The target is a bacterial reverse transcriptase domain-containing protein: MQGALKLILEPVFEADFQPGSYGYRPKRTAHGAIKRVAEAIVQRKTRILDIDLRAYFDNVRHDRLLEKVARRVDDAHILHLLKMMLKASGKKGVPQGGVISPLLSNLYLNEVDRMLERAREVTRNGKYTYVEYARFADDLVVLIDAYKRHDWLIGAVTKRLREEFAKLQVEINDERAAQWT

The starting design is a 71-residue minibinder: PSQAEKEAMLRRAYERQMAEMKAAGLSDSYLDRFKAIYNYLMYALRRTGLPFEGFLGFLRESFEMFMEMAR

Modelled complex:
């Protein structure tokens, strides 16, 4: 059942996913994520925020997840099947190793990716951006330009990340300003 | 190779290449960026199940890029 749901839902939500999200997506690899991060560092984005999420797959809230699915899917049968599948995994979370769980986990975090895309675009100067990011499932790295005049971006992005994760009731394991010098 | 062996191999490659960069007189800006790339690659090696050979390749490519940029 999960395989059929994935085949139906994946094309719908892949259209909403952001360029910096690489985990468990068609034609996107961890190699691509690593390349994006390495290129940012070569370009002097050495102020790095490593975001580790506490038990992310176990803490996904079903009501919020179903609300996000319902924004694109109005088929009551599909929504009911998803609800029953999620309910079988307990009060919250998506099952580790579930065929559709990676797609749902990416959907749940997509507003974080949207915020980071806006931060990239707001900080654009020609072809250069002062902010970059890459996410592989629940592993997120944010990279910020090295010049001290941009130190305010570290605080601003951190604040926005905390706000977005709070809305999702997702806990960060570790907090960091520039961790890699 | 075990996870510990993979990490040791990546660290040893980094140490050799960092030493070469220092001996070539690259500025602290290049050294800091190469160190940042190594730290990220080690982080990714620990958290992902990606083929280890790709990590050594990335480290080598980054090293070569910095050596060329410094000319």
């Amino acid at each position: 059942m999960q395989g059929a749901l994935k085949l139906i839902l994946e094309p719908v939500f892949e259209a909403d996913f952001q360029p910096g999200s690489y985990g468990y997506r068609p034609k996107r690899t961890a190699h691509g994520a690593i390349k994006r991060v390495a290129e940012a560092i070569v370009q002097r984005k050495t102020r790095i925020l490593d975001i580790d999420l506490r038990a992310y797959f176990d803490n996904v809230r079903h009501d919020r997840l179903l609300e996000k699915v319902a924004r694109r899917v109005d088929d009551a049968h599909i929504l009911h099947l998803l609800k029953m599948m999620l309910k079988a995994s307990g009060k919250k979370g998506v099952p580790q190793g579930g065929v559709i769980s990676p797609l749902l986990s990416n959907l749940y975090l997509n507003e974080v990716d949207r915020m980071l895309e806006r931060a990239r675009e707001v900080t654009r100067n020609g072809k250069y951006t002062y902010v970059e990011y890459a996410r592989f499932a629940d592993d997120l790295v944010v990279l910020i330009d090295a010049y001290k005049r941009h130190d305010w971006l570290i605080g601003a992005v951190t604040k926005r990340l905390r706000e977005e994760f709070a809305k999702l009731q997702v806990e960060i394991n570790d907090e960091r300003a520039a961790q890699w010098t | 190779p075990s996870q510990a062996e993979k990490e040791a191999m990546l660290r040893r490659a980094y140490e050799r290449q960092m030493a070469e960069m220092k001996a070539a007189g690259l500025s602290d800006s290049y050294l800091d960026r190469f160190k940042a790339i190594y730290n990220y690659l080690m982080y990714a090696l620990r958290r992902t199940g990606l083929p280890f050979e790709g990590f050594l390749g990335f480290l080598r490519e980054s090293f070569e890029m910095f050596m060329e940029m410094a000319r």

The site centres on a target helix carrying His31, Ile34, Ile41 and Val42, with Arg44, Thr46, Asp139 and Trp180 nearby. The binder meets it with helices 2 and 3 and the loop between them. All structures and outcomes here reflect how a prediction model sees the interface, and none comes from an experiment.

## Variant 1: Met69→Ile

Problem: What does Met69→Ile, in the binder's helix 3, do to the starting design?

Solution: It is expected to reduce affinity. Met69 rests against the target's Val42, whereas isoleucine finds no lasting partner. The shorter, branched side chain probably lacks the reach.

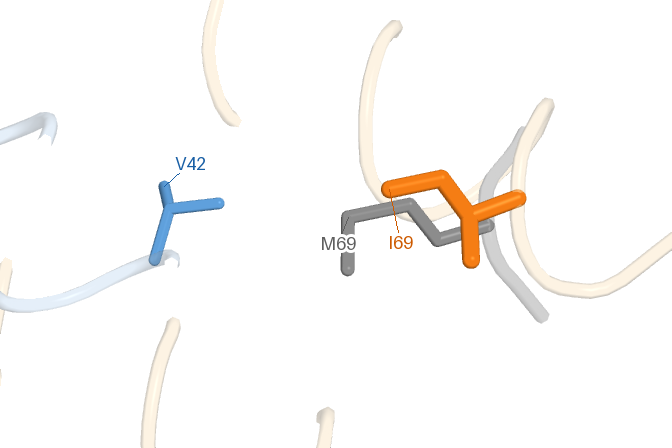
Met69→Ile beside the target's Val42, with the old side chain gray, the new one orange and the target residue blue. These views use one predicted model apiece and draw its polar contacts as dashes; only those that persist from model to model count as bonds in the text.

## Variant 2: Ser29→Asp

Problem: How does Ser29→Asp, a new negative charge in helix 2, fare?

Solution: The prediction is about level, so serine stays. Its hydrogen bond to the target's Arg44 is lost, and aspartate forms no stable salt bridge in exchange. That bond appears dispensable.

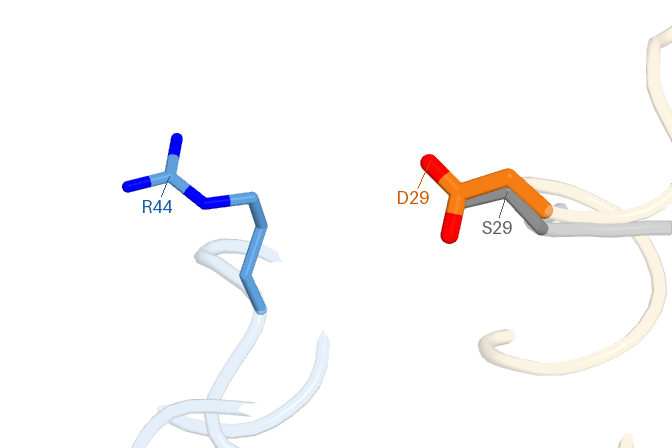
Ser29→Asp near the target's Arg44.

## Variant 3: Ala36→Lys

Problem: What follows when Ala36→Lys lengthens a small side chain in helix 2?

Solution: The mutation is predicted to be harmless, but brings no gain and is not kept. Alanine touches the target's Ile41. Lysine does too, and also lies against the target's Thr46, hydrogen bonding to its backbone. There seems to be room for a flexible chain, though partly burying a charge may cancel the benefit.

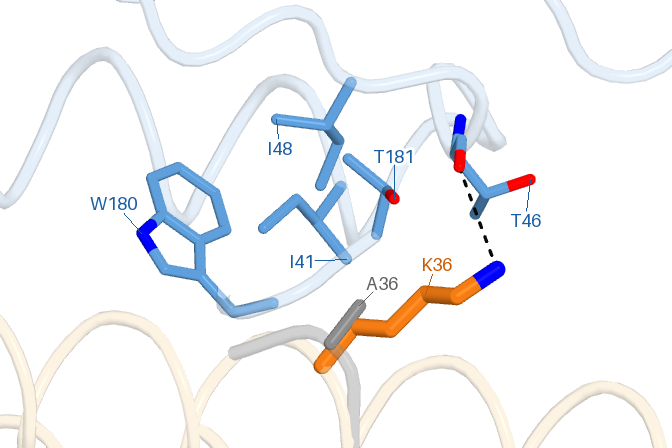
Ala36→Lys among the target's Ile41, Thr46 and Trp180.

## Variant 4: Tyr40→Trp

Problem: Does the larger ring of Tyr40→Trp, in helix 2, help or hurt?

Solution: The modelled interface deteriorates. Tryptophan keeps tyrosine's contacts with the target's Ile34, Val37 and Val141 and also reaches Trp180, so the contacts do not explain the loss. The bulkier ring may fit with some strain.

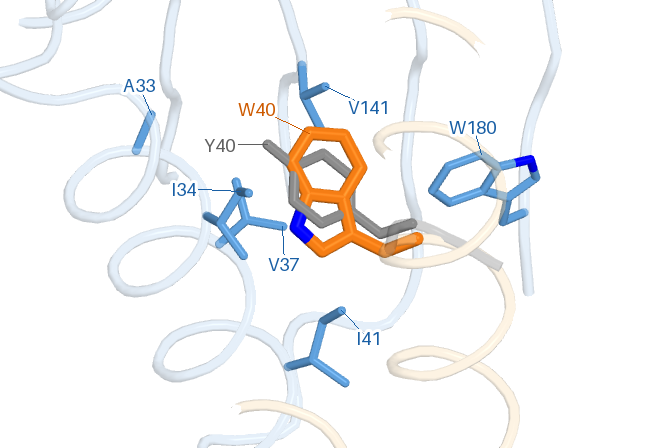
Tyr40→Trp with the target's Ile34, Val37, Val141 and Trp180.

## Variant 5: Ala36→Tyr

Problem: What is the effect of an aromatic ring at binder position 36, through Ala36→Tyr?

Solution: This variant comes out behind in the prediction. Alanine sits against the target's Ile41, but with tyrosine the model settles on no reliable arrangement. A rigid ring may be unable to bend into the space that lysine uses.

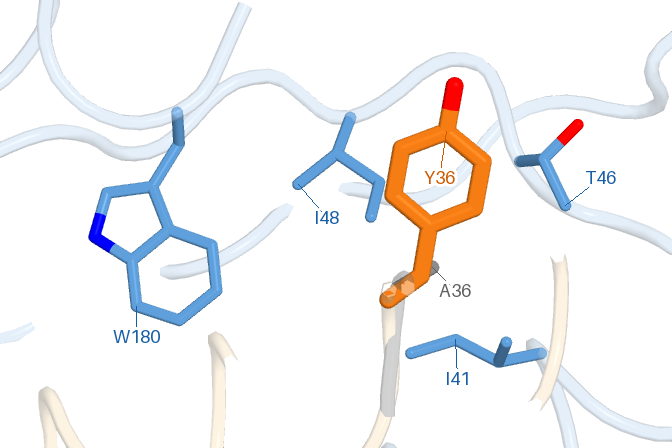
Ala36→Tyr beside the target's Ile41, Thr46, Ile48 and Trp180.

## Variant 6: Arg33→Met

Problem: Arg33→Met removes a positive charge from helix 2. What happens?

Solution: The modelled interaction gets weaker. Arg33 lies across the target's Ile41, Val42, Arg44 and Thr46 and hydrogen bonds to the Val42 backbone, while the methionine variant's placement is uncertain. Methionine's side chain cannot donate that bond, which probably outweighs any relief from repulsion by the target's Arg44.

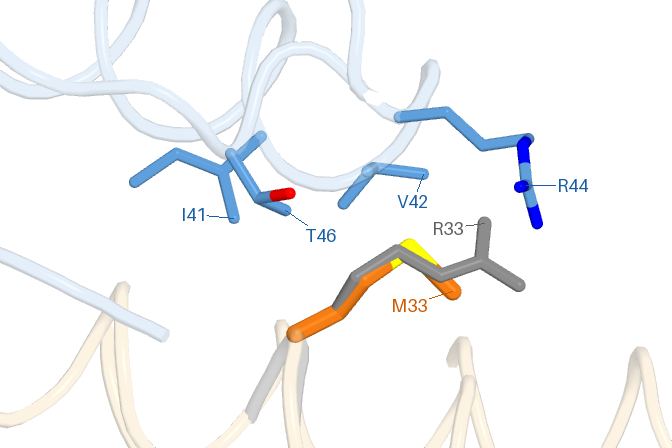
Arg33→Met laid onto the earlier design's pose, with the target's Ile41, Val42, Arg44 and Thr46.

## Variant 7: Arg33→Leu

Problem: How does a branched hydrophobic residue do there, in Arg33→Leu?

Solution: It is expected to reduce affinity sharply, and no dependable pose emerges. Leucine also cannot replace arginine's hydrogen bond to the target's Val42, and its shorter reach may explain why it fares worse than methionine.

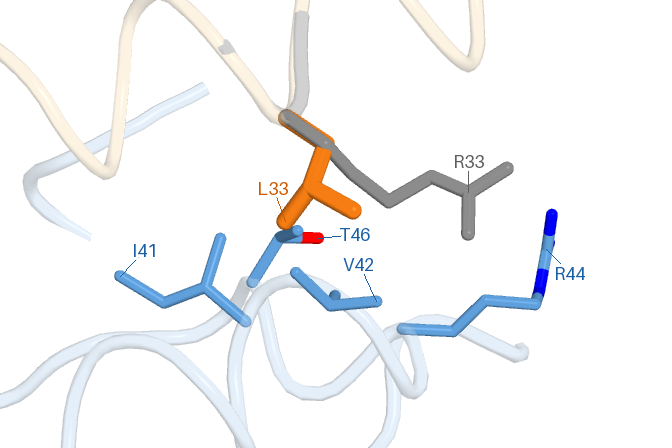
Arg33→Leu superimposed on the earlier design's pose, near the target's Ile41, Val42, Arg44 and Thr46.

## Variant 8: Arg47→Lys

Problem: Does exchanging positive residues in helix 2, with Arg47→Lys, matter?

Solution: Predicted affinity hardly moves, and arginine is retained. Either residue forms salt bridges with the target's Asp52 and Asp139, although lysine also sits near the like charge of the target's Arg176. This acidic patch seems to accept either form of positive charge.

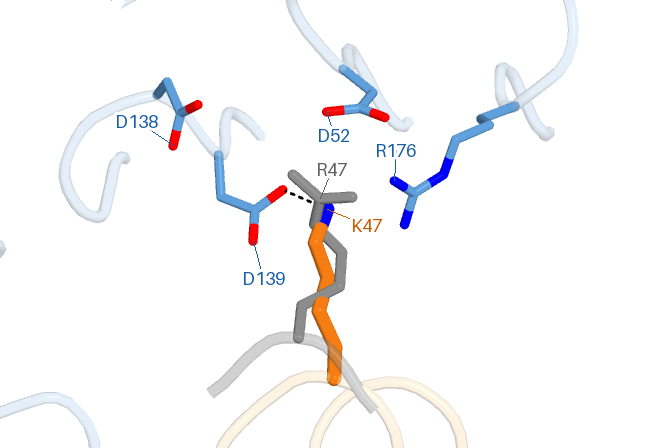
Arg47→Lys with the target's Asp52, Asp138, Asp139 and Arg176.

## Variant 9: Asn39→Gln

Problem: What comes of extending an amide side chain in helix 2 with Asn39→Gln?

Solution: The modelled interface holds steady, so asparagine remains. Both residues lean on the target's Trp180, and the extra methylene finds no new partner.

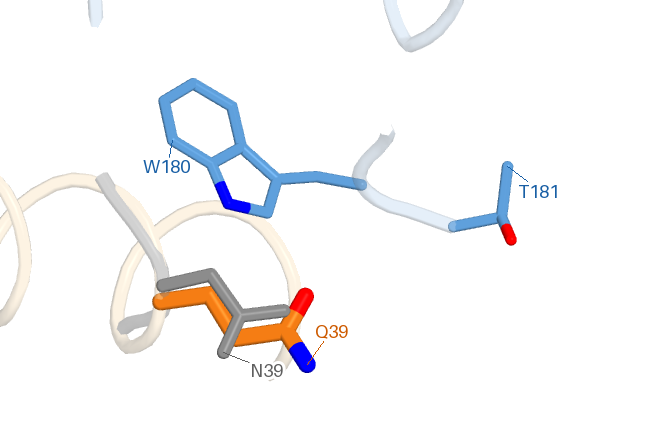
Asn39→Gln next to the target's Trp180 and Thr181.

## Variant 10: Ala36→Phe

Problem: How does Ala36→Phe, a ring without tyrosine's hydroxyl, compare with the best design so far?

Solution: It is predicted to be very harmful. Alanine's contact with the target's Ile41 gives way to an uncertain pose. Since tyrosine also falls behind, the ring itself is the likely obstacle.

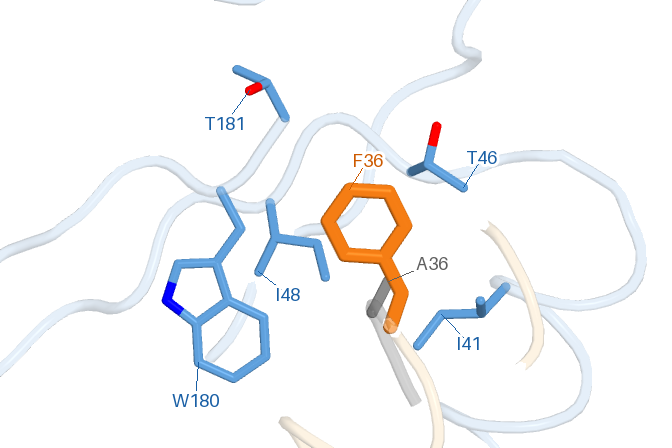
Ala36→Phe among the target's Ile41, Thr46, Ile48 and Trp180.

## Variant 11: Ala44→Ile

Problem: Ala44→Ile adds hydrophobic bulk to helix 2. What does it change?

Solution: The prediction is essentially a tie, and the starting design is still the best so far. Alanine touches the target's Ile34, but isoleucine holds no consistent contact. Elsewhere the binder's Ile37 meets the target's Ala38, perhaps offsetting the loss.

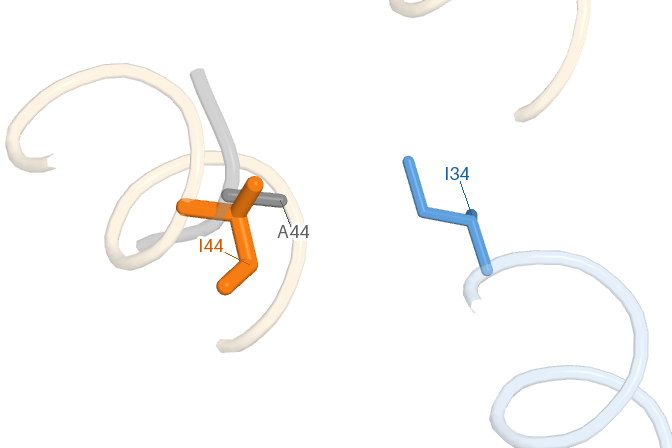
Ala44→Ile beside the target's Ile34.

## Variant 12: Phe58→Ile

Problem: What happens when Phe58→Ile replaces a ring in helix 3 with a smaller side chain?

Solution: The modelled interface improves greatly, and the mutation is carried forward. Phenylalanine presses on the target's His31, Ile34 and Lys35; isoleucine keeps Ile34 and Lys35. Elsewhere, the binder's Pro51 backbone gains a hydrogen bond to the target's His31, its Tyr43 bonds to the target's Asp50, and its Ile37 meets the target's Ala38. Some contacts go, including the salt bridge from binder Arg47 to target Asp52. These scattered shifts suggest that removing the ring lets the whole binder seat better.

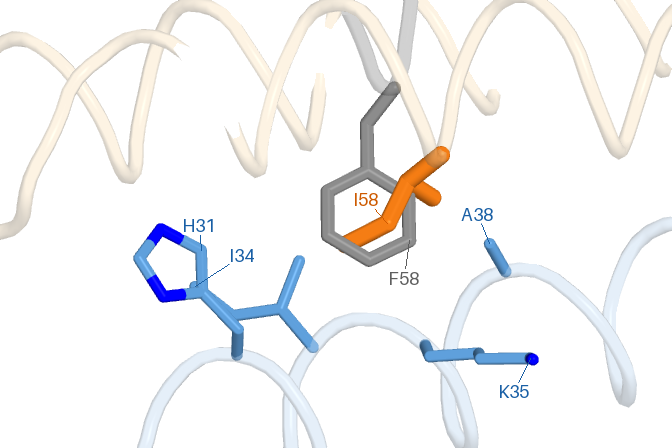
Phe58→Ile with the target's His31, Ile34, Lys35 and Ala38.

## Variant 13: Arg33→Lys

Problem: With Ile58 in the binder, how does the charge-preserving Arg33→Lys fare?

Solution: It comes out far behind in the prediction. Arginine still hydrogen bonds to the target's Val42 backbone and lies along Ile41, Arg44 and Thr46, whereas the lysine variant cannot be placed reliably. Together with methionine and leucine, this points to a need for arginine's length and flat, hydrogen-donating guanidinium group, beyond charge alone.

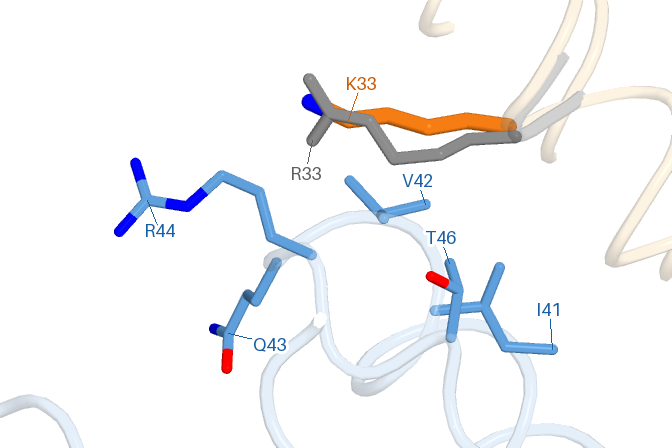
Arg33→Lys overlaid on the earlier design's pose, with the target's Ile41, Val42, Arg44 and Thr46.

## Variant 14: Ala36→Leu

Problem: What does Ala36→Leu do in helix 2 of the design carrying Ile58?

Solution: It is expected to enhance affinity substantially, giving a new best design so far. Here alanine only grazes the target's Ile41 and Trp180, while leucine nestles against them as well as Thr46 and Thr181. The binder's Tyr43 trades its hydrogen bond to the target's Asp50 for contact with Gln179. Leucine plausibly fills the hollow without lysine's charge or a ring's rigid bulk, although those variants carry Phe58, so the comparison is imperfect.

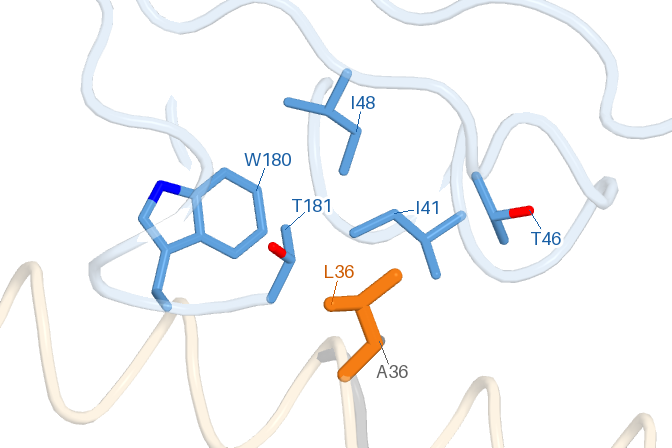
Ala36→Leu among the target's Ile41, Thr46, Trp180 and Thr181.

## Variant 15: Asn39→Asp

Problem: With Leu36 and Ile58 in the binder, what follows from Asn39→Asp in helix 2?

Solution: The modelled interaction gets weaker, so the mutation is dropped. In this background asparagine rests on the target's Trp180 and hydrogen bonds to its backbone, while aspartate scarcely reaches it. The binder's Leu36 also loses touch with the target's Thr181. A likely cause is that a carboxylate, unlike an amide, cannot donate a hydrogen bond.

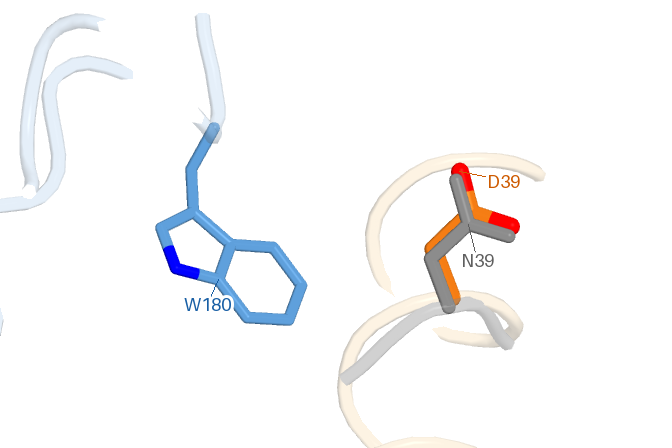
Asn39→Asp next to the target's Trp180.

## What the predictions favor

The best design overall, far ahead of the start in the prediction, carries Ala36→Leu/Phe58→Ile: PSQAEKEAMLRRAYERQMAEMKAAGLSDSYLDRFKLIYNYLMYALRRTGLPFEGFLGILRESFEMFMEMAR

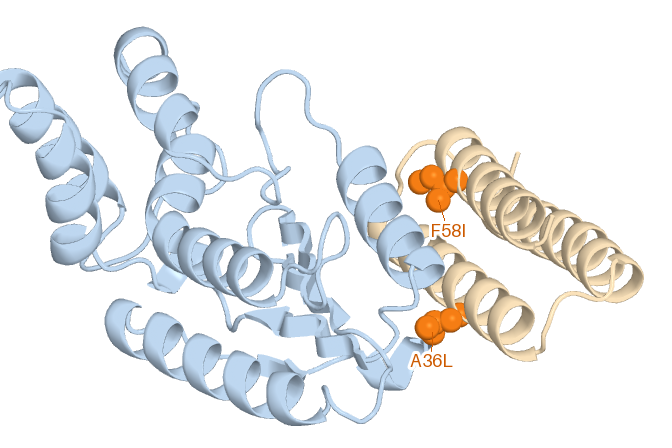
The final complex, with the target pale blue, the binder pale orange and the mutated side chains Leu36 and Ile58 as orange spheres.

The predictions favor a fitted hydrophobic face along the target helix. Medium-sized aliphatic side chains do best at binder positions 36 and 58: leucine between the target's Ile41 and Trp180, and isoleucine against its Ile34 and Lys35. Binder Tyr40 covers the target's Ile34 and Val37, and the long binder Met69 reaches its Val42.

Among the binder's polar positions, the model prefers arginine at 33 and an amide at 39, where Arg33 and Asn39 hydrogen bond to the target's backbone. Either arginine or lysine at 47 pairs with the target's Asp139, and binder positions 29 and 44 tolerate the mutations tried.

The binder changes that the predictions disfavor are aromatic rings at 36, phenylalanine at 58, tryptophan at 40, isoleucine at 69, aspartate at 39, and replacement of Arg33, even by lysine.